Side-chain changes in a minibinder against a bacterial globin domain-containing protein

The target is a bacterial globin domain-containing protein, or possibly one domain of it: MAGPEPKEIVLASLSRCAGKEGFISSFYLRFMAASPDIPPYFRKTDFEKQNKMLLRSLMLSVGAMNGDSVSLKELGERAKSHDREHLNVHPTLYPFWLDALAQTVRQYDDKWTPLIDEAWRKTFQHVIDYMSRRY

The starting binder is a three-helix design of 83 residues: DDEDEEKEFLSLLDEVQKEFLEFFKGDPEAQKVFKKLYKSIERSFKEQYKEAYKSDDDFPPELESEFSFIFFFLAMVALILKS

Modelled complex:
């Protein structure tokens, strides 16, 4: 029987972490403290705009993954329009995000091992690469 | 006022949960994880909002920053679990 894939390891680890009080808040505080450049991206003046942009991006990505031609067309139109009202988190911040996440997982996953740590870092590095290309 | 802002935010959280559960349709393990995350986020919001309400008349900027970060985190996790 083959071992679990990295995403399966991450999902199990996340389930353990999410069941514990303080996981999200600890991750937030660790990320916000990682660099003085980070908190400005999350100020009140950006709250509704950033949430709407994240939700739209998720919905379009879901549609594209499912082969929805309308979602694929809209993703193409956003890329061409140069009207990029999105999060604008600079890709240089993503390593801080990943490190804060991985350290918080170490704090909260009572089954933590170096294998679990590796799975989280590899899996989320793929997302970071994807997001960095689309910046 | 205060109650309107809290109700509006809780409605947004509910909408986000529904979208994530639909996003993971057919993947009960992922749905279970996001249900746990939603409960943790909702509890944290209600607790922090109750504390902030005692101190200020308006929705605190620090609380908005935390929940903007939370939505960013949820979007990143969703992309990973579907990729």
């Amino acid at each position: 029987m083959a071992g679990p894939e990295p995403k399966e390891i991450v999902l199990a680890s996340l389930s353990r972490c999410a069941g514990k009080e303080g996981f999200i808040s600890s991750f937030y505080l660790r990320f916000m403290a990682a660099s003085p450049d980070i908190p400005p991206y999350f100020r009140k003046t950006d709250f509704e705009k950033q949430n709407k942009m994240l939700l739209r991006s998720l919905m379009l990505s879901v549609g594209a993954m499912n082969g929805d031609s309308v979602s694929l067309k809209e993703l193409g139109e956003r890329a061409k329009s140069h009207d990029r009202e999105h999060l604008n988190v600079h890709p240089t911040l993503y390593p801080f995000w990943l490190d804060a996440l991985a350290q918080t997982v170490r704090q909260y996953d009572d089954k933590w091992t170096p294998l679990i740590d590796e799975a989280w870092r590899k899996t989320f590095q793929h997302v970071i690469d994807y997001m960095s290309r689309r910046y | 006022d205060d109650e309107d802002e809290e109700k509006e935010f809780l409605s947004l959280l509910d909408e986000v949960q529904k979208e994530f559960l639909e996003f993971f349709k057919g993947d009960p393990e992922a749905q279970k994880v996001f249900k746990k995350l939603y409960k943790s986020i909702e509890r944290s919001f209600k607790e922090q909002y109750k504390e902030a309400y005692k101190s200020d008349d308006d929705f605190p900027p620090e609380l908005e920053s935390e929940f903007s970060f939370i939505f960013f985190f949820l979007a990143m996790v969703a992309l990973i679990l579907k990729s």

The site is largely helical and nonpolar. Binder helix 3 lies against target aromatics including F27, Y28, F42, W97 and F124. Helix 1 meets target F47, L58, M59 and V62, and helix 2 meets target L11, L14, S15 and A18. All structures and binding outcomes here are computed, not measured.

Each variant is made from and compared with the template, the best design so far. Residues belong to the binder unless assigned to the target.

With E64→Q and F71→M, the binder is predicted to rank above the starting template. In helix 3, Q64 stays against target F47 but leaves target K44. M71 trades target F47 and N51 for L54, which a flexible chain may reach more easily than a ring, and M76 gains target F124. Neither change can be credited alone, and both enter the template.

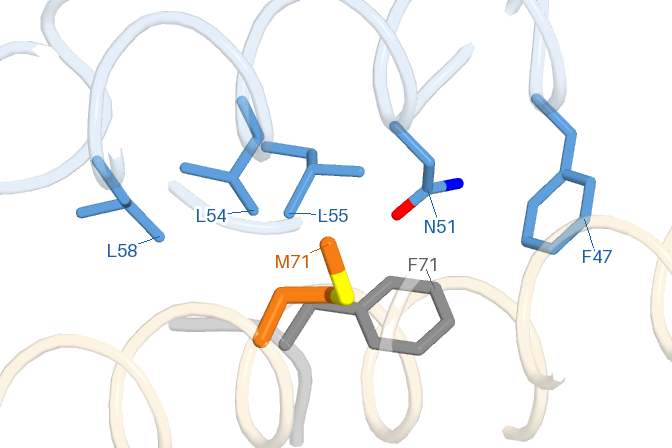
F71→M near target F47, N51 and L54, with the old side chain gray, the new one orange and target residues blue. These views use one predicted model apiece and draw its polar contacts as dashes; only those that persist from model to model count as bonds in the text.

The combination L12→K, I41→F and I80→R is likely a large setback. No reliable complex emerges, so the new contacts are unknown. L12 and I41 only graze the target, whereas I80 rests against target T123, F124 and V127. A charge in that mostly nonpolar patch is a plausible cause.

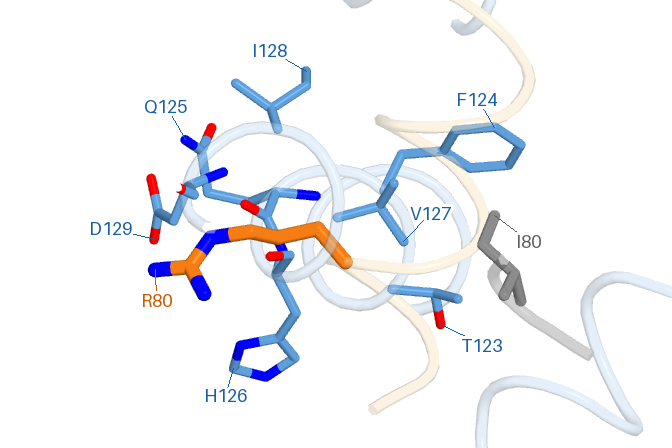
I80→R, overlaid on the template's pose, near target T123, F124 and V127.

The variant with L37→N and F67→R shows a large predicted loss in affinity. Its placement is uncertain. In the template, L37 of helix 2 contacts target L14 and A18, and F67 of helix 3 contacts target F47 and N51. Polar replacements probably give up hydrophobic contact in both places.

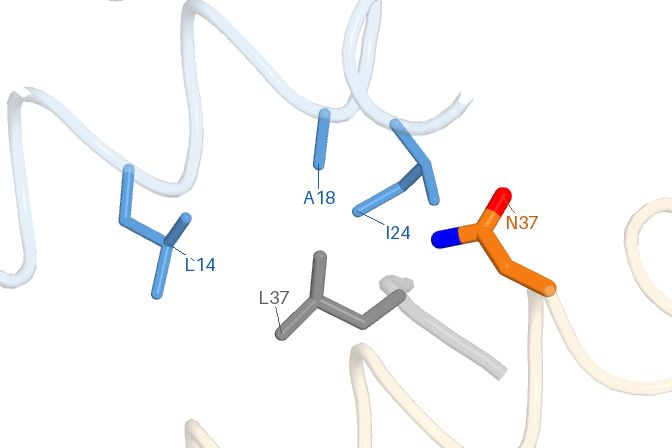
L37→N, overlaid on the template's pose, near target L14, A18 and I24.

Modeled together, F9→L, F73→Q and A78→F appear to impair binding severely. No bound arrangement is well defined. Glutamine probably suits the hydrophobic pocket around F73 (target I24, F27, W97 and L101) poorly. Losing the F9 ring beside target F47, or adding bulk where A78 skims target V62, could also contribute.

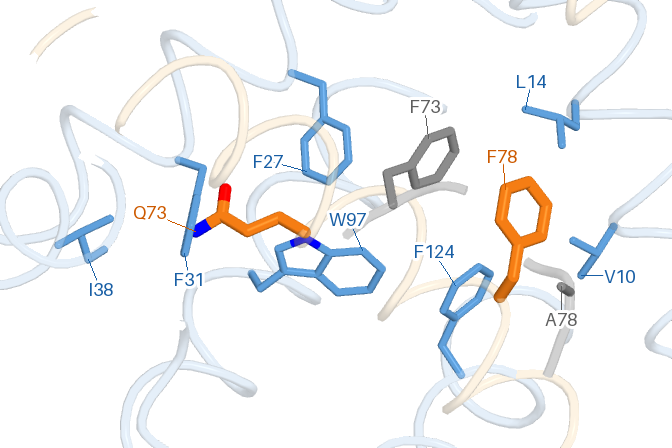
F73→Q and A78→F, overlaid on the template's pose, with target L14, F27, W97 and F124.

With I41→Q and L79→I, the binder is expected to rank below the template. The complex is unresolved. I41 only brushes target I24, but L79 sits among target V62, M65, V127 and M131. Isoleucine is just as nonpolar as leucine, so any cost at position 79 may come from its branching nearer the backbone.

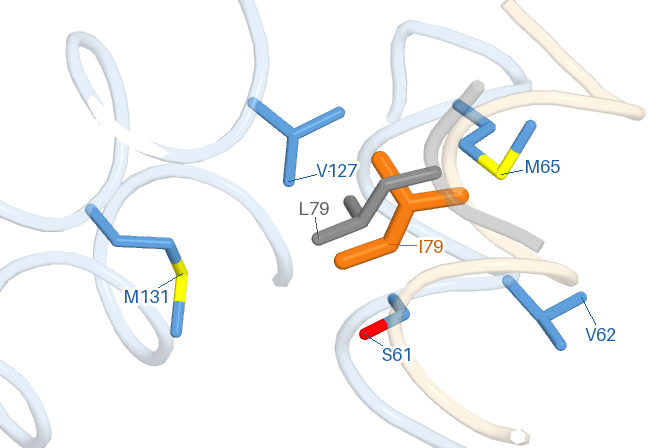
L79→I beside target V62, M65, V127 and M131.

Pairing F23→L with E66→D is likely a major setback. The binder cannot be placed reliably. Both changes shorten a contacting side chain, F23 of helix 1 against target M59 and V62, and E66 of helix 3 against target Y28, so lost reach may be responsible.

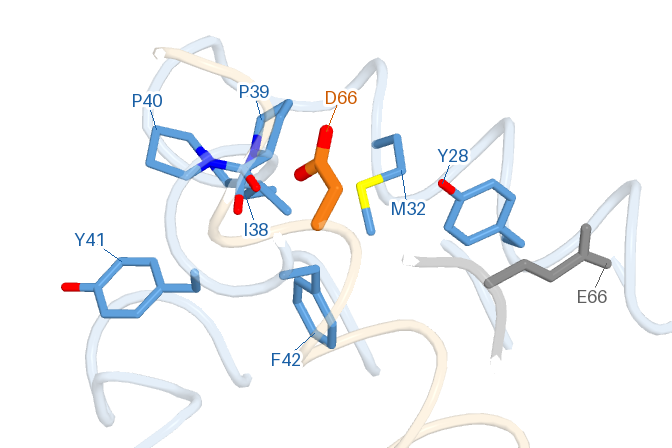
E66→D, overlaid on the template's pose, with target Y28, M32 and F42.

The variant with S68→L and M71→F gives a computed loss in affinity. Its new contacts are uncertain, but leucine cannot keep the hydrogen bond from the S68 side chain to target N51. The second change restores the starting ring where methionine meets target L54, and may undo part of the earlier gain.

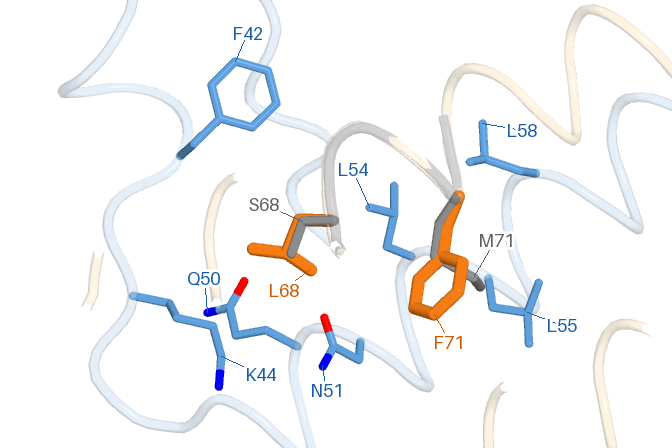
S68→L and M71→F with target F42, N51 and L54.

In the model, L79→Y with K82→E appears to weaken binding greatly. No clear docking is found. Tyrosine may be too bulky or polar for the nonpolar niche of L79, while glutamate reverses the charge where K82 meets target N66, at the end of helix 3.

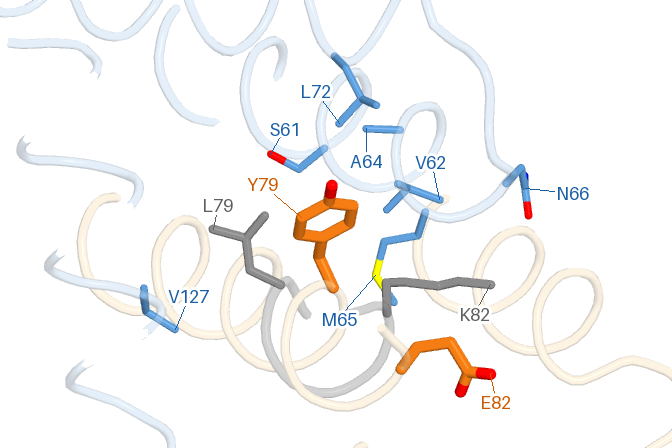
L79→Y and K82→E with target V62, M65, N66 and V127.

With M71→F and F73→N, the binder is predicted to rank far below the template. It has no dependable position on the target. Besides replacing the methionine at target L54, it again puts an amide in the pocket lined by target F27 and W97. That pocket seems to favor a large hydrophobic group, although position 73 is not changed alone.

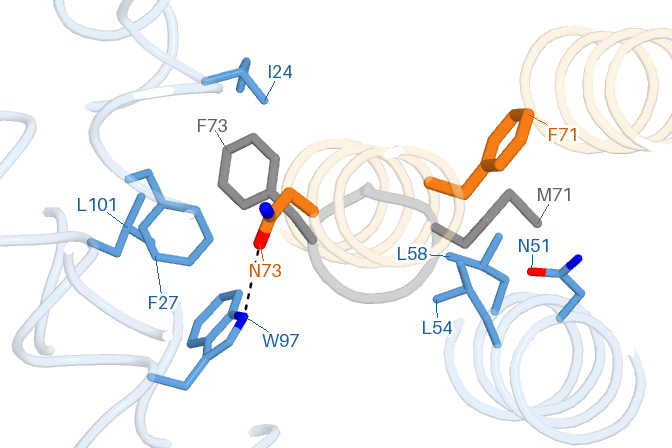
F73→N and M71→F with target I24, F27, L54 and W97.

F69→R together with V77→W is likely a severe setback. The bound geometry is unclear. F69 nestles among target F27, Y28, F31 and F42, where arginine would probably bury an unpaired charge. Tryptophan may also crowd the spot where V77 meets target L14.

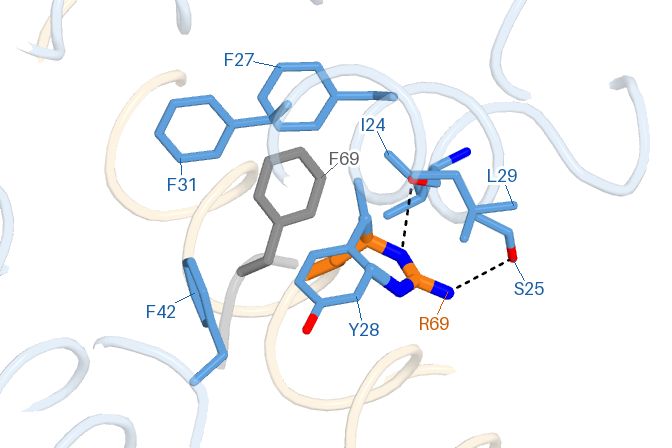
F69→R among target F27, Y28, F31 and F42.

The variant with S40→V and V77→I shows a steep predicted loss in affinity. No trustworthy complex results. S40 of helix 2 only just reaches target A18, and V77 contacts target L14. These modest contacts do not explain so large an effect.

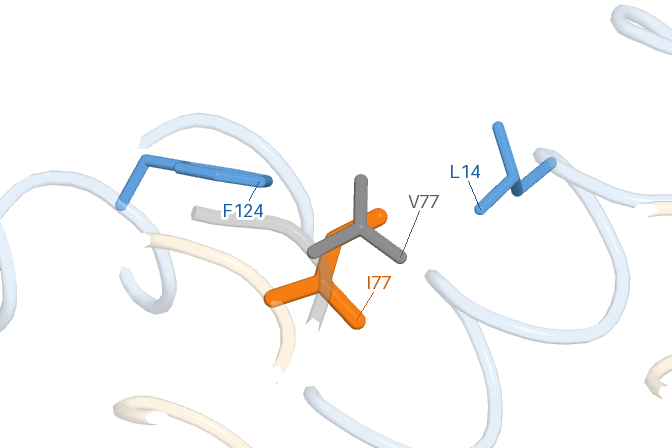
V77→I beside target L14 and F124.

Modeled together, P61→E, S65→M and I80→F appear to enhance binding greatly. Early in helix 3, E61 forms a salt bridge with target R43, where proline had no steady contact. M65 gives up serine's contact with target Y28 and its hydrogen bond to the target F42 backbone, and lies along target P39, F42 and R43.

At the other end, F80 keeps target T123 and F124, leaves V127, and reaches target K7, V10 and L11, so its larger ring spans two target helices. Better anchoring at both ends may outweigh the losses, which include the contact of F73 with target W97. All three changes enter the template, with their separate shares unknown.

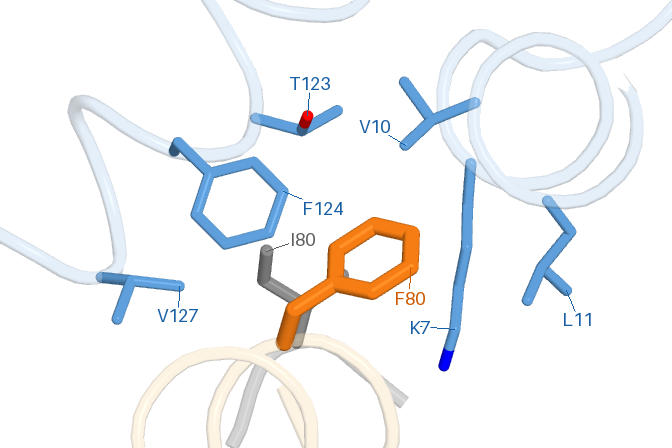
I80→F with target K7, V10, L11, T123 and F124.

With E19→W, F23→I and Q48→W, the binder is expected to rank far below this new template. Its docking is undetermined. In the template, E19 contacts target L55, Q48 grazes target S25, and F23 covers target M59, V62 and G63. Isoleucine may cover that surface less well, though either tryptophan could also interfere.

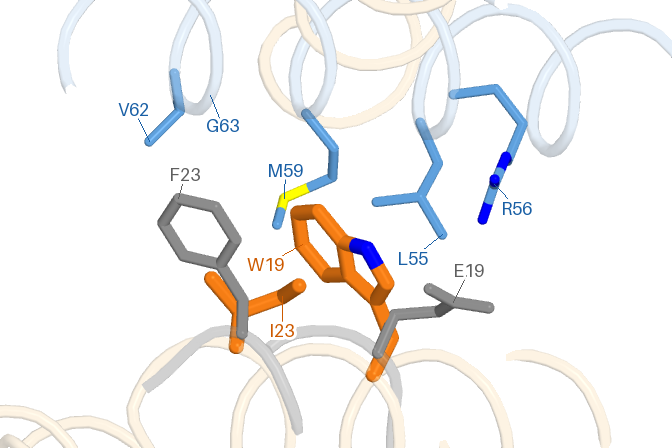
F23→I and E19→W, overlaid on the template's pose, near target L55, M59, V62 and G63.

F9→Y with E66→F is likely an improvement. Y9 keeps the helix 1 contact with target F47, while F66 retains target Y28 and adds target I24. I41 and S44 also meet target I24 as I70 leaves it, and E62 loses its hydrogen bond to target Y28. A ring plausibly suits this patch better than a carboxylate, but its effect is not isolated. Both changes are carried forward.

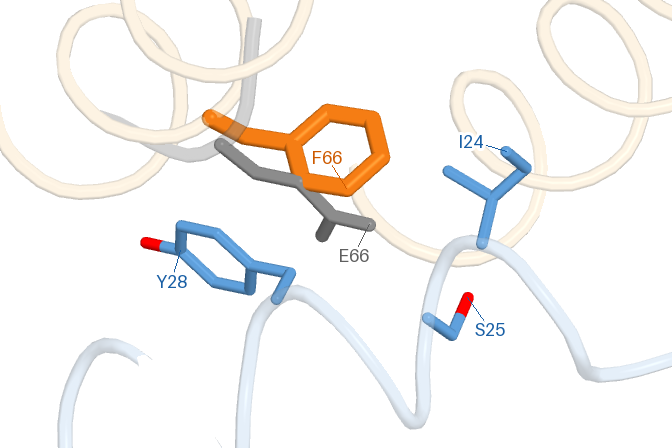
E66→F beside target I24, S25 and Y28.

The variant with F72→I and L74→I shows essentially no change in predicted affinity. I72 keeps target F42 and V89 but loses target Y94 and W97, and I74 draws back from target L58. M76 gains target I128 and M131, which may compensate. The template stays as it is.

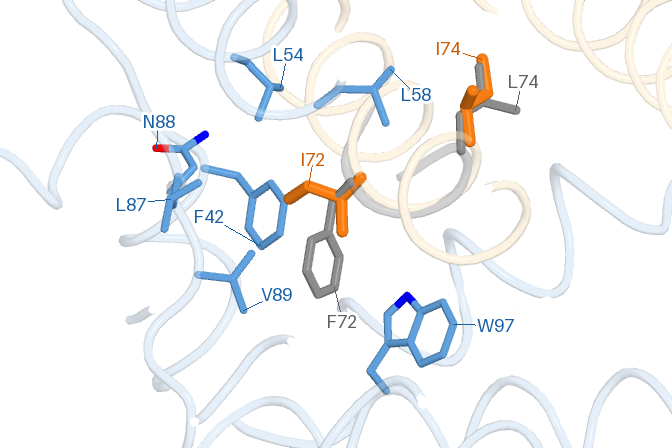
F72→I and L74→I with target F42, L58, V89 and W97.

In the model, E19→W with A75→W appears to leave binding about the same. Position 19 contacts target M59 either way. A75 meets only target L58, whereas W75 also reaches target L54, S57, H86 and M131 and hydrogen-bonds to target S61. Losses elsewhere, including F20 with target M59 and M76 with target Y94, may offset this broader contact. Neither change is kept.

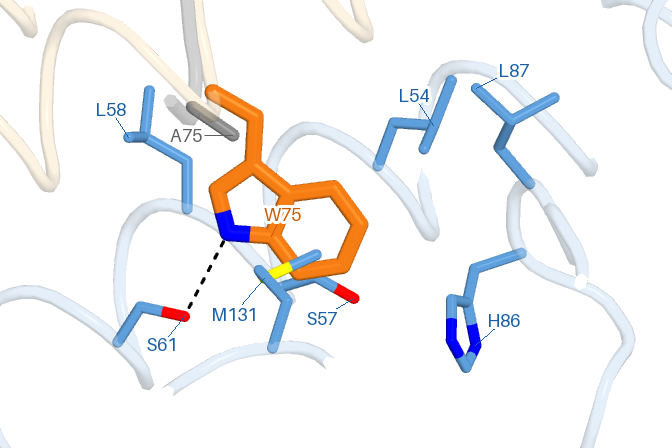
A75→W among target L54, L58, S61, H86 and M131.

With M71→E and L79→E, the binder is predicted to rank below the template. E71 keeps target L54 and adds L55, while E79 holds target V127 and Y130 but loses target M65 and M131. Helix 1 also loses some nonpolar contacts. Stripping water from carboxylates beside hydrophobic residues probably costs more than a new salt bridge between E8 and target K52 returns.

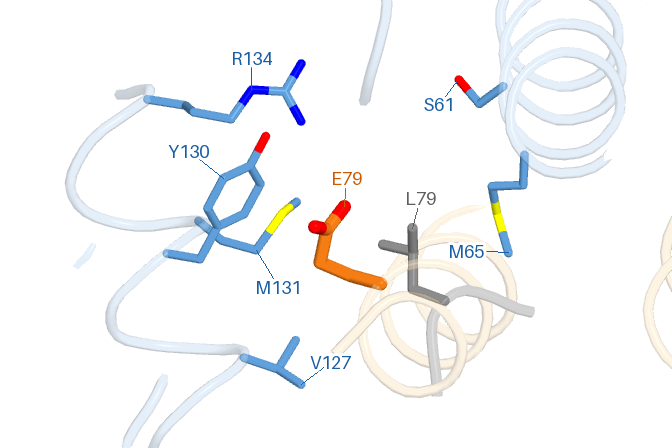
L79→E with target M65, V127, Y130 and M131.

Combining F67→L and V77→Y is likely a large setback. L67 scarcely reaches target N51, which the ring contacted, and Y77 presses on target L14, which valine only brushes in this template. The binder shifts, separating F72 from target F42 and M76 from target Y94. Extra bulk at position 77 may be displacing helix 3.

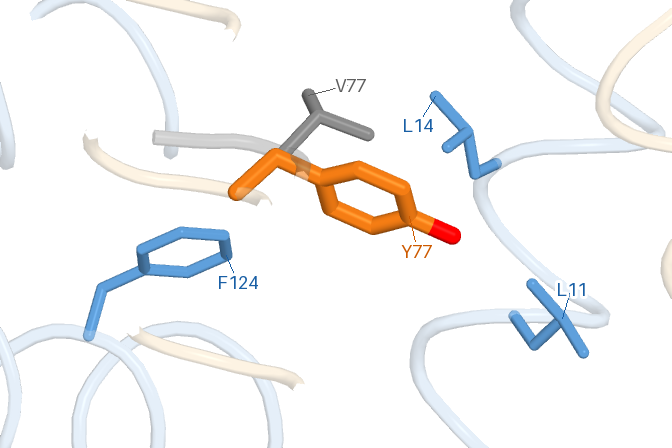
V77→Y near target L11, L14 and F124.

The variant with F23→H and M76→Y gives a large computed loss in affinity. H23 leaves target V62 and G63 and hydrogen-bonds to the target M65 backbone. Y76 keeps target V127 but exchanges target Y94 and W97 for target L72, L75 and M131. The whole binder shifts, suggesting that these more polar rings fit the original seats poorly.

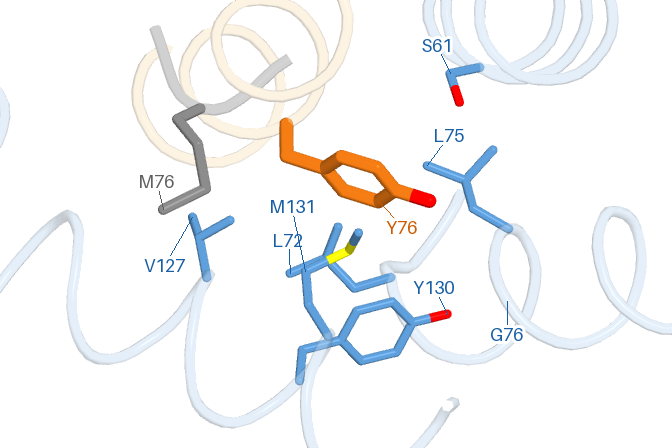
M76→Y, with the template overlaid on the new pose, near target L72, L75, V127 and M131.

The best design carries F9→Y, P61→E, E64→Q, S65→M, E66→F, F71→M and I80→F, and is predicted to bind far better than the start: DDEDEEKEYLSLLDEVQKEFLEFFKGDPEAQKVFKKLYKSIERSFKEQYKEAYKSDDDFPEELQMFFSFIMFFLAMVALFLKS

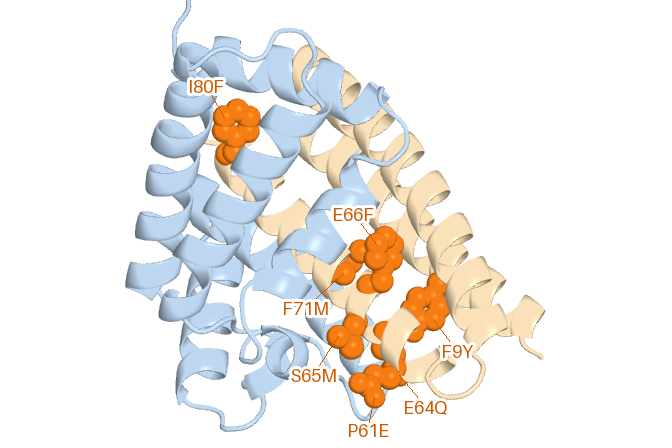
The final complex, with the target pale blue, the binder pale orange and side chains that differ from the start as orange spheres.

The predictions favor a largely hydrophobic helix 3 as the core of the interface, although every positional preference is inferred from grouped changes. They favor phenylalanine at 69 and 73 among the target's aromatics, at 66 beside target I24 and Y28, and at 80 between target L11 and F124. Methionine suits 65, 71 and 76, and leucine suits 79. F23, L37 and F67 appear to add nonpolar support, while E61 pairs with target R43 at the edge and K36 hydrogen-bonds to target S15.

Isoleucines at 72 and 74, or tryptophans at 19 and 75, are tolerated as pairs without predicted gain. The predictions disfavor variants that replace F23, enlarge V77, or put charges or amides at the hydrophobic positions 37, 67, 69, 71, 73, 79 and 80.